# Nanobody design against a Pedobacter DUF6252 family protein

The target is a DUF6252 family protein from Pedobacter, possibly a single domain of it.

Target sequence: NGEVWLPKGGLLDQKLDLTYDPTYAGGSFGIFANRLLSSEDKMKLSIGLTGVNKTGTYYFNNNGVIYRNSKSDCYYFENRIVSGSLTITKLDLINKFISGTFEFKLEKSGCPIINATQGRFDLKIE

Starting nanobody (VHH), numbered sequentially along the chain: DVQLVESGGGLVQAGGSLRLSCAASGFTRKVYKEYWGRQAPGKGREWVSGIDLGFDIIAYASSVKGRFTISRDNAKNTLYLQMNNLKPEDTALYYCVKSTRILPGGFRPPDGYGYWGQGTQVTVSS

Backbone model:
């Protein structure tokens, strides 16, 4: 199972979904993380990339990272990425595993900066 | 096999209402996005309204905002589009789309991606 580390706290109880289709868009890759921080505080994160056909570093386009925390009205959607990349460190299509790291920074006027520096995943491709 | 079956189309006078349904079966993977699109005769496809199931967010095209309402019945595995105050320019083949892939893009997944229904015809007379 994969784990996602975000700027607040090191809780490792979140579930992470991963999809990868080597036959679409040069290799479509996506991660969705849904983490319950408390009964009323939920974090949701989506990362999406195209052209992922080998190990290496991929830079997010304008809509490659979507983030929301239920405690605020701030929804980081469309054109919120200041910087960010995802590095594929293992892409094993025979055993259907994919591993890597990611980092990103999101900004939205009137909302907190979201800064992820230690994202990791090691997941079976479904 | 995945099947999407639309129903509820028909002929209606301008100002009238219709409710479209999209019954889904056969999915073995999690669905992340669902939407209604439409295609008028001789025109390209137009995204109408969608649900991002991961973020629980609903969006509408500006041309239908305030008149159309998208909703789901989880027990029936059915997506709906309530269309009120219909206009002749709403005449089109309406189809539903569901995606089991996590992709870049906020409310609007890439065109032509996902599982598609056959569509149901809506014709609005003046």

Every structure and outcome here comes from computational prediction, not from measurement.

1. The first design applies F55Y/I102V to the starting nanobody. In CDR2, F55 lies against target F32, K44 to S46 and I66 to R68. In CDR3, I102 covers target D17, T19 and G30 to F32, and its backbone hydrogen-bonds to T19. Predicted affinity decreases sharply, so the start remains the parent, the best design so far. The mutant cannot be placed reliably on the target, leaving no contacts to show which mutation is responsible.

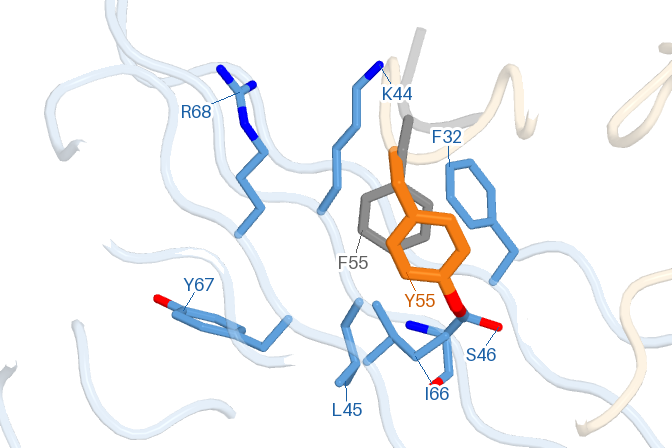
F55Y, with the old side chain in gray, the new one in orange and target residues, including F32, S46 and I66, in blue. Only one of the repeated predictions is pictured each time, with dashes for its possible hydrogen bonds; the text follows the consensus of the predictions, so the two can differ.

2. I102T/G105F makes I102 polar and adds a ring at G105, whose backbone bonds to that of target N63. The design ranks worse than the parent. T102 hydrogen-bonds to target T19, G30 and S46, and F105 meets target T50, but the N63 bond goes, as does the salt bridge from binder K30 to target D17. The new polar bonds may not repay the lost packing, although either mutation could be at fault.

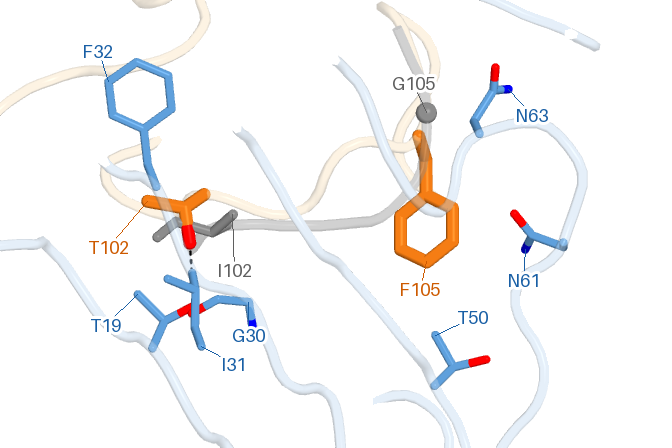
I102T/G105F with target T19, G30, F32, T50 and N63.

3. F55Y/F107N adds a hydroxyl to F55, beside target S46, and replaces the CDR3 ring resting on target F77. The modelled interface deteriorates. Y55 hydrogen-bonds to S46 but loses target F32, Y67 and R68, while N107 finds no stable partner. The hydroxyl may pull the ring out of position, though its effect is not isolated.

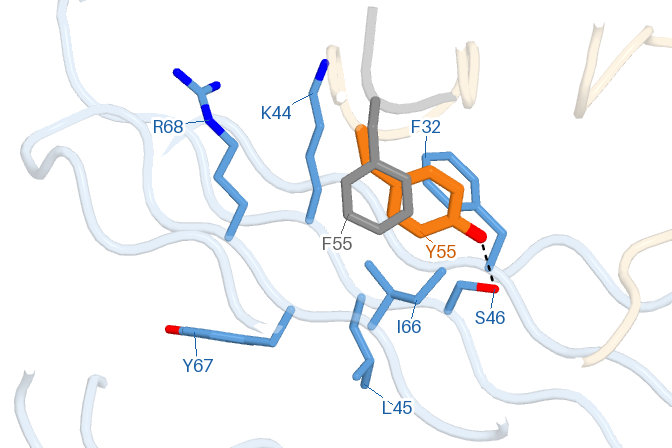
F55Y among target F32, S46, Y67 and R68.

4. Y32K/Y113M replaces two binder tyrosines: Y32 in CDR1 hydrogen-bonds to target D17, and Y113 in CDR3 leans on target Y24. Predicted affinity is about unchanged, and the parent stays. K32 forms a salt bridge with D17 while binder K30 loses its own, and M113 still reaches Y24. One lysine appears simply to take over from another.

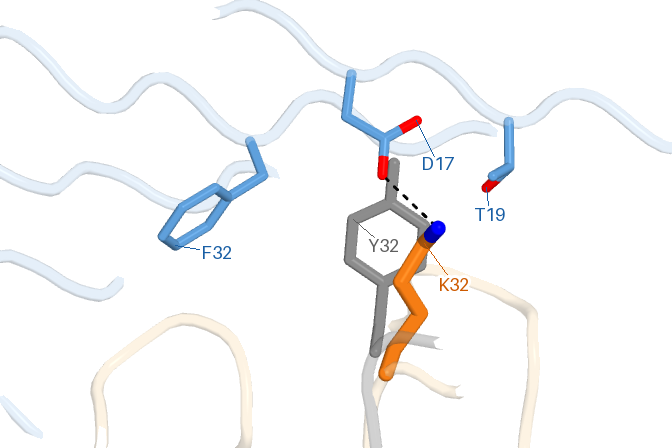
Y32K beside target D17, T19 and F32.

5. R101H/P110V alters two CDR3 residues: R101, salt-bridged to target D21, and P110, which grazes target Y24. The design ranks level with the parent and is not kept. H101 rests on target T19 and D21 without the salt bridge, and V110 remains peripheral. This suggests that the charge pair contributes little overall.

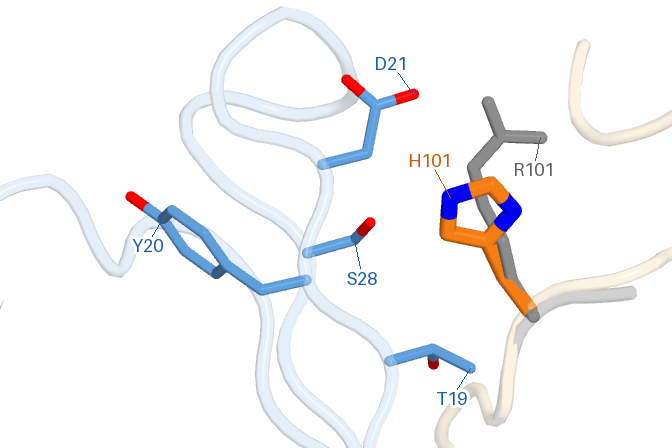
R101H near target T19, Y20 and D21.

6. D56N/I102L neutralizes the CDR2 aspartate paired with target K44 and reshapes I102, which spans target D17, T19 and G30 to F32. The modelled interface holds roughly steady, and neither mutation is retained. N56 only brushes K44, while L102 keeps the backbone bond and most of the packing, apart from D17. The K44 salt bridge seems dispensable in this setting.

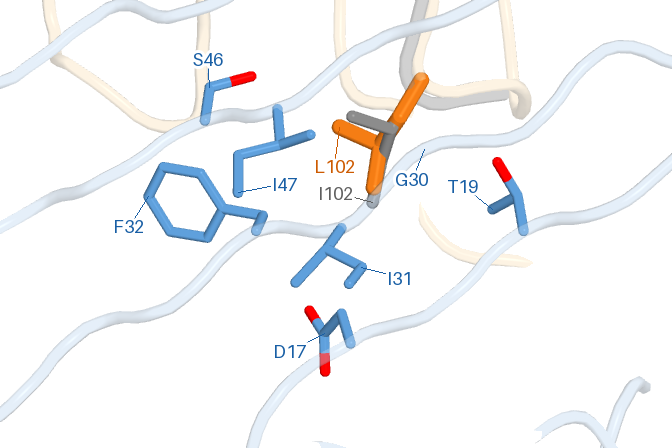
I102L against target D17, T19, G30 and F32.

7. Y32K/F107I changes the binder's hydrogen-bond partner for target D17 and its ring on target F77. In silico, the design performs much like the parent, which stays. K32 again takes over the D17 salt bridge from binder K30, and I107 makes no lasting contact. The packing of F107 is therefore probably of minor value.

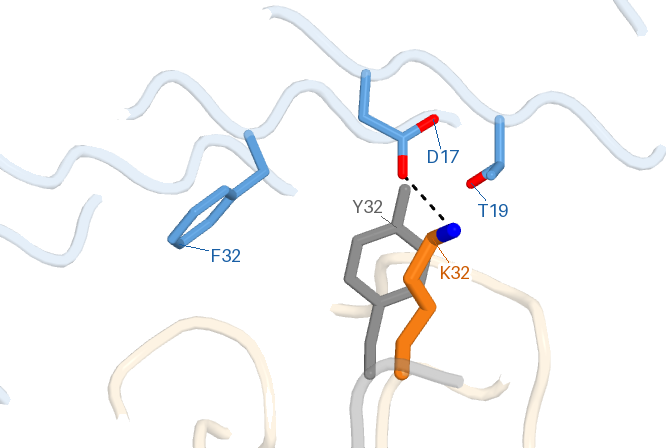
Y32K with target D17 and T19.

8. I57F/P104L enlarges I57, a CDR2 residue on target Y75, and replaces the CDR3 proline lying along target G48, L49 and T50. It underperforms the parent in silico. F57 still meets Y75, but L104 keeps only G48. Proline restricts the backbone and may hold the loop against this strand, although I57F could share the blame.

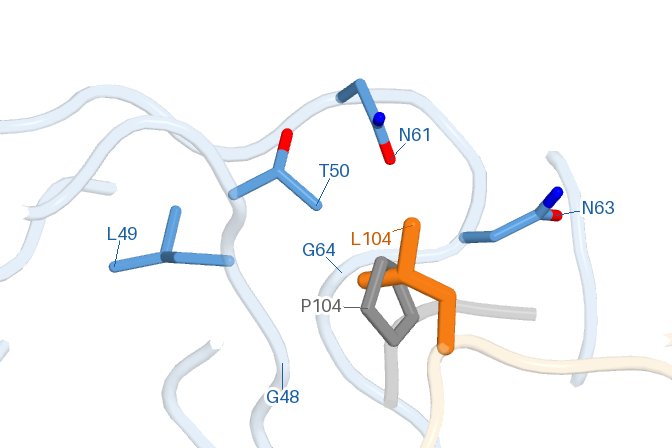
P104L alongside target G48, L49 and T50.

9. R29Y/F55D replaces the CDR1 arginine that bonds to the backbone of target E126, and the ring lying among target F32, K44 and I66. Predicted affinity stays about the same, and the parent is kept. Y29 has no persistent contact and D55 hardly reaches K44. Binder L53, however, now meets F32 and takes over a backbone bond to K44 from binder G54. This CDR2 rearrangement may compensate for the missing ring.

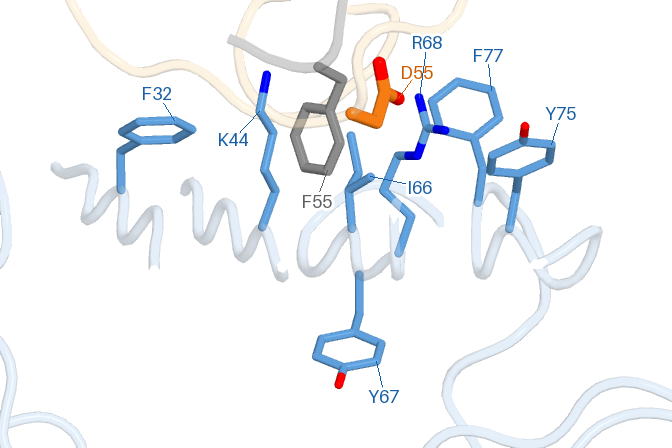
F55D amid target F32, K44, I66 and R68.

10. G54N/F55W changes adjacent CDR2 residues: G54, backbone-bonded to target K44, and F55, on target F32, K44 to S46 and I66 to R68. The modelled interface improves, and this design becomes the parent. N54 keeps the backbone bond and adds packing on F32. W55 retains the old ring's partners, reaches target F77 and hydrogen-bonds to S46, while binder I57 moves from target Y75 to F77. An indole plausibly suits this patch by offering both a broad face and an NH donor, but N54 may also contribute.

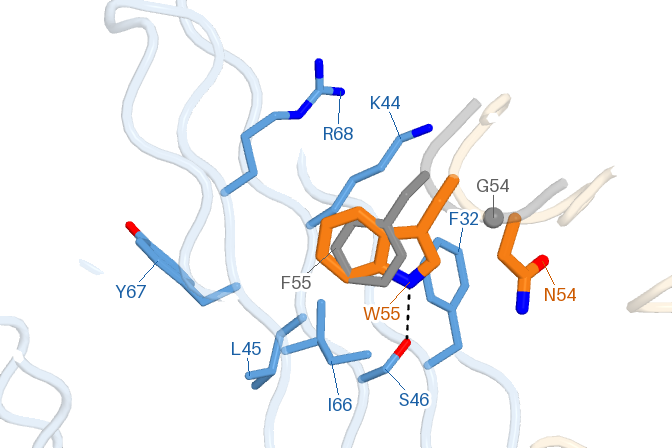
G54N/F55W with target F32, K44, S46 and I66.

11. R101L removes the arginine that pairs with target D21 and, in this parent, also touches target Y24. Predicted affinity increases, and the mutation is carried forward. L101 simply rests against D21, so the contacts alone do not explain the gain. One possibility is that stripping water from a charged side chain here costs more than the salt bridge returns.

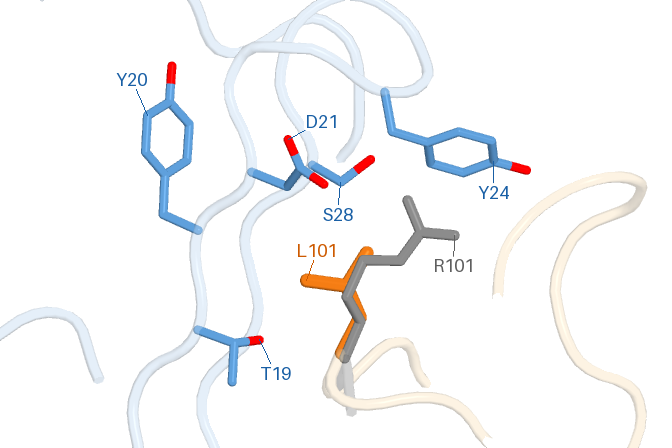
R101L beside target D21 and Y24.

12. L103I/G106S alters two CDR3 residues at the margin of the interface, with L103 just reaching target S28 and G106 skimming target E78. The design outperforms the parent in silico and replaces it. I103 remains marginal, S106 has no consistent partner, and binder K30 now sits near the like-charged target K15. None of this accounts for the improvement. A branched residue and one fewer glycine might restrain the loop in a useful shape.

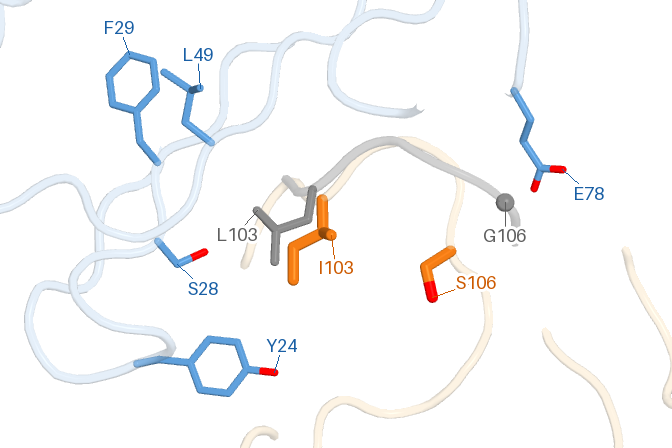
L103I/G106S near target Y24, S28 and E78.

13. W55M/P104Y replaces the indole bonded to target S46 and the proline that now lies on target S46 to G48 and I66. The design ranks far worse. M55 keeps much of the packing and gains a backbone bond to target R68, but loses target F77 and the S46 hydrogen bond. Y104 leaves the proline's site for target T50. Both changes probably loosen the fit around S46, and their shares cannot be separated.

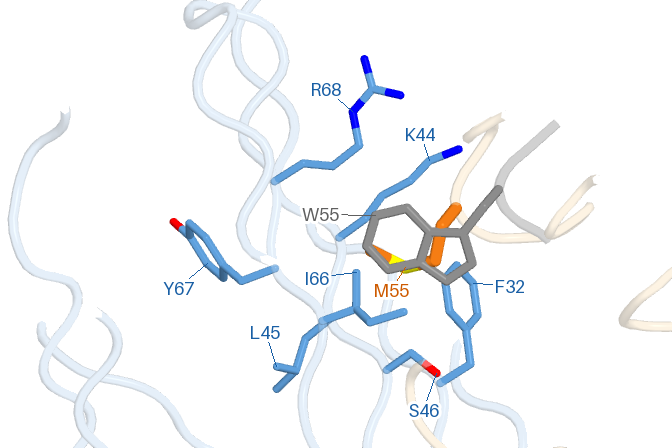
W55M among target F32, S46, I66 and R68.

14. I103F/G105H puts rings at two lightly engaged positions, I103 near target S28 and G105 near target I66 and E78. Predicted affinity is essentially unchanged, so the parent stays. F103 covers target G48 to T50 and G64, with a backbone bond to S28. H105 meets target S46 and I66 and bonds to the backbone of target N63. Binder P104 meanwhile loses target S46 and I47, so the new contacts may merely offset displaced ones.

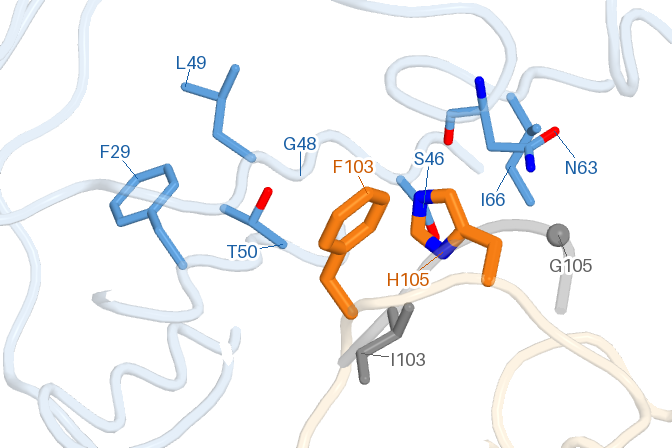
I103F/G105H with target S46, G48, T50, N63 and I66.

15. W55F restores the starting residue where tryptophan stretches from target F32 across S46 to F77. The modelled interface deteriorates markedly. F55 keeps most neighbours but loses target Y67, F77 and the S46 hydrogen bond. This single mutation shows how much the parent's predicted affinity depends on W55, probably through both its reach and its donor group.

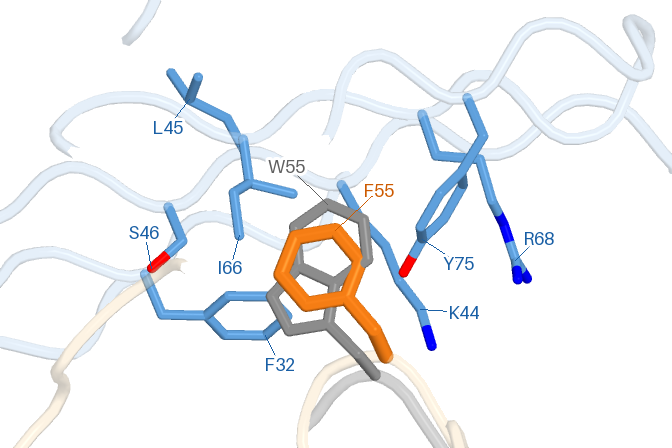
W55F against target F32, K44, S46 and I66.

16. I102L, now on its own, moves the branch point of the side chain on target D17, T19 and G30 to F32. Predicted affinity decreases. L102 keeps all those contacts and adds target L18, so no lost contact explains the result. Isoleucine may fit this strand surface more closely, though the neutral outcome of design 6 suggests that the preference depends on the surrounding residues.

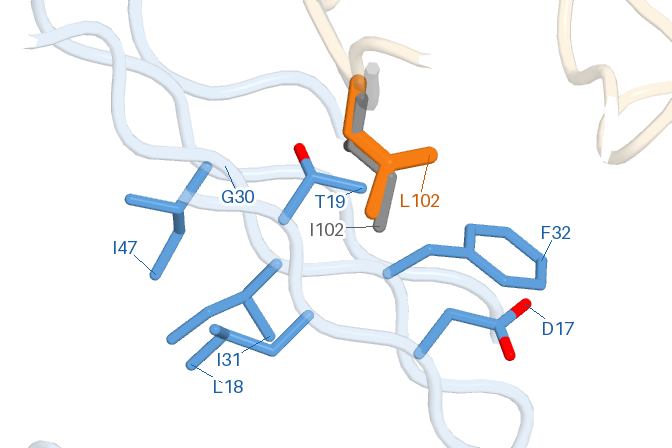
I102L with target D17, L18, T19 and F32.

17. L101K returns a positive charge to the position resting on target D21. The design underperforms in silico by a wide margin. K101 touches D21 but forms no salt bridge, so its charge may lose water without compensation. Together with the arginine and histidine results, this points to a preference for a nonpolar side chain despite the acidic neighbour.

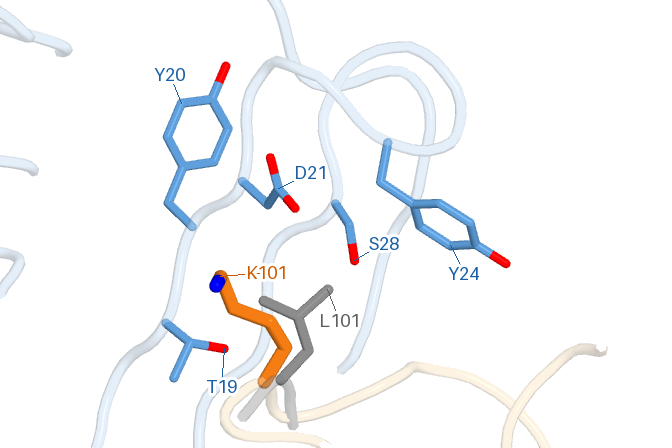
L101K near target T19, D21 and Y24.

18. R29L/I102L changes R29, now only loosely touching target E126, along with I102 on the patch around target T19 and F32. It ranks worse than the parent. L29 settles against E126, L102 again adds target L18, and binder Y32 loses its hydrogen bond to target D17. Given design 16, I102L could be enough to explain the decline, which R29L does not rescue.

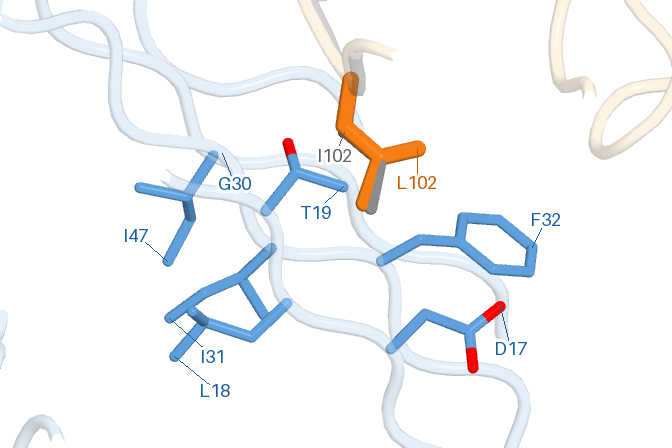
I102L beside target D17, L18, G30 and I31.

The best design overall is design 12, which carries G54N/F55W/R101L/L103I/G106S. It ranks far better than the start, and its interface is predicted with confidence.

Final sequence: DVQLVESGGGLVQAGGSLRLSCAASGFTRKVYKEYWGRQAPGKGREWVSGIDLNWDIIAYASSVKGRFTISRDNAKNTLYLQMNNLKPEDTALYYCVKSTLIIPGSFRPPDGYGYWGQGTQVTVSS

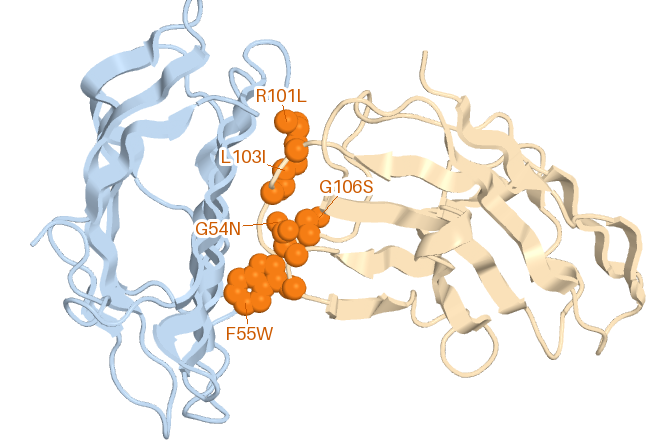
The final complex, with the target in pale blue, the binder in pale orange and side chains that differ from the start as orange spheres.

The predictions favor a binder that covers the target's strands with CDR2 and CDR3. The clearest preference is for tryptophan at binder position 55, lying across target F32, K44 to S46, I66 to R68 and F77 and hydrogen-bonding to S46, with binder N54 alongside. In CDR3 they favor leucine at 101 against target D21, isoleucine at 102 with its backbone bonded to target T19, and probably proline at 104, which is changed only in double mutants. Binder I103 and S106 help as a pair, for reasons the contacts leave open.

At the edges, binder K30 and Y32 engage target D17, binder D56 pairs with target K44, and binder Y113 rests on target Y24. The substitutions tried at 32, 56 and 113 are tolerated. In the final background, the predictions argue against phenylalanine at 55, a positive charge at 101 and leucine at 102, and less certainly against methionine at 55 or a bulky residue at 104. Extra contacts and opposite charges do not by themselves raise predicted affinity for this target.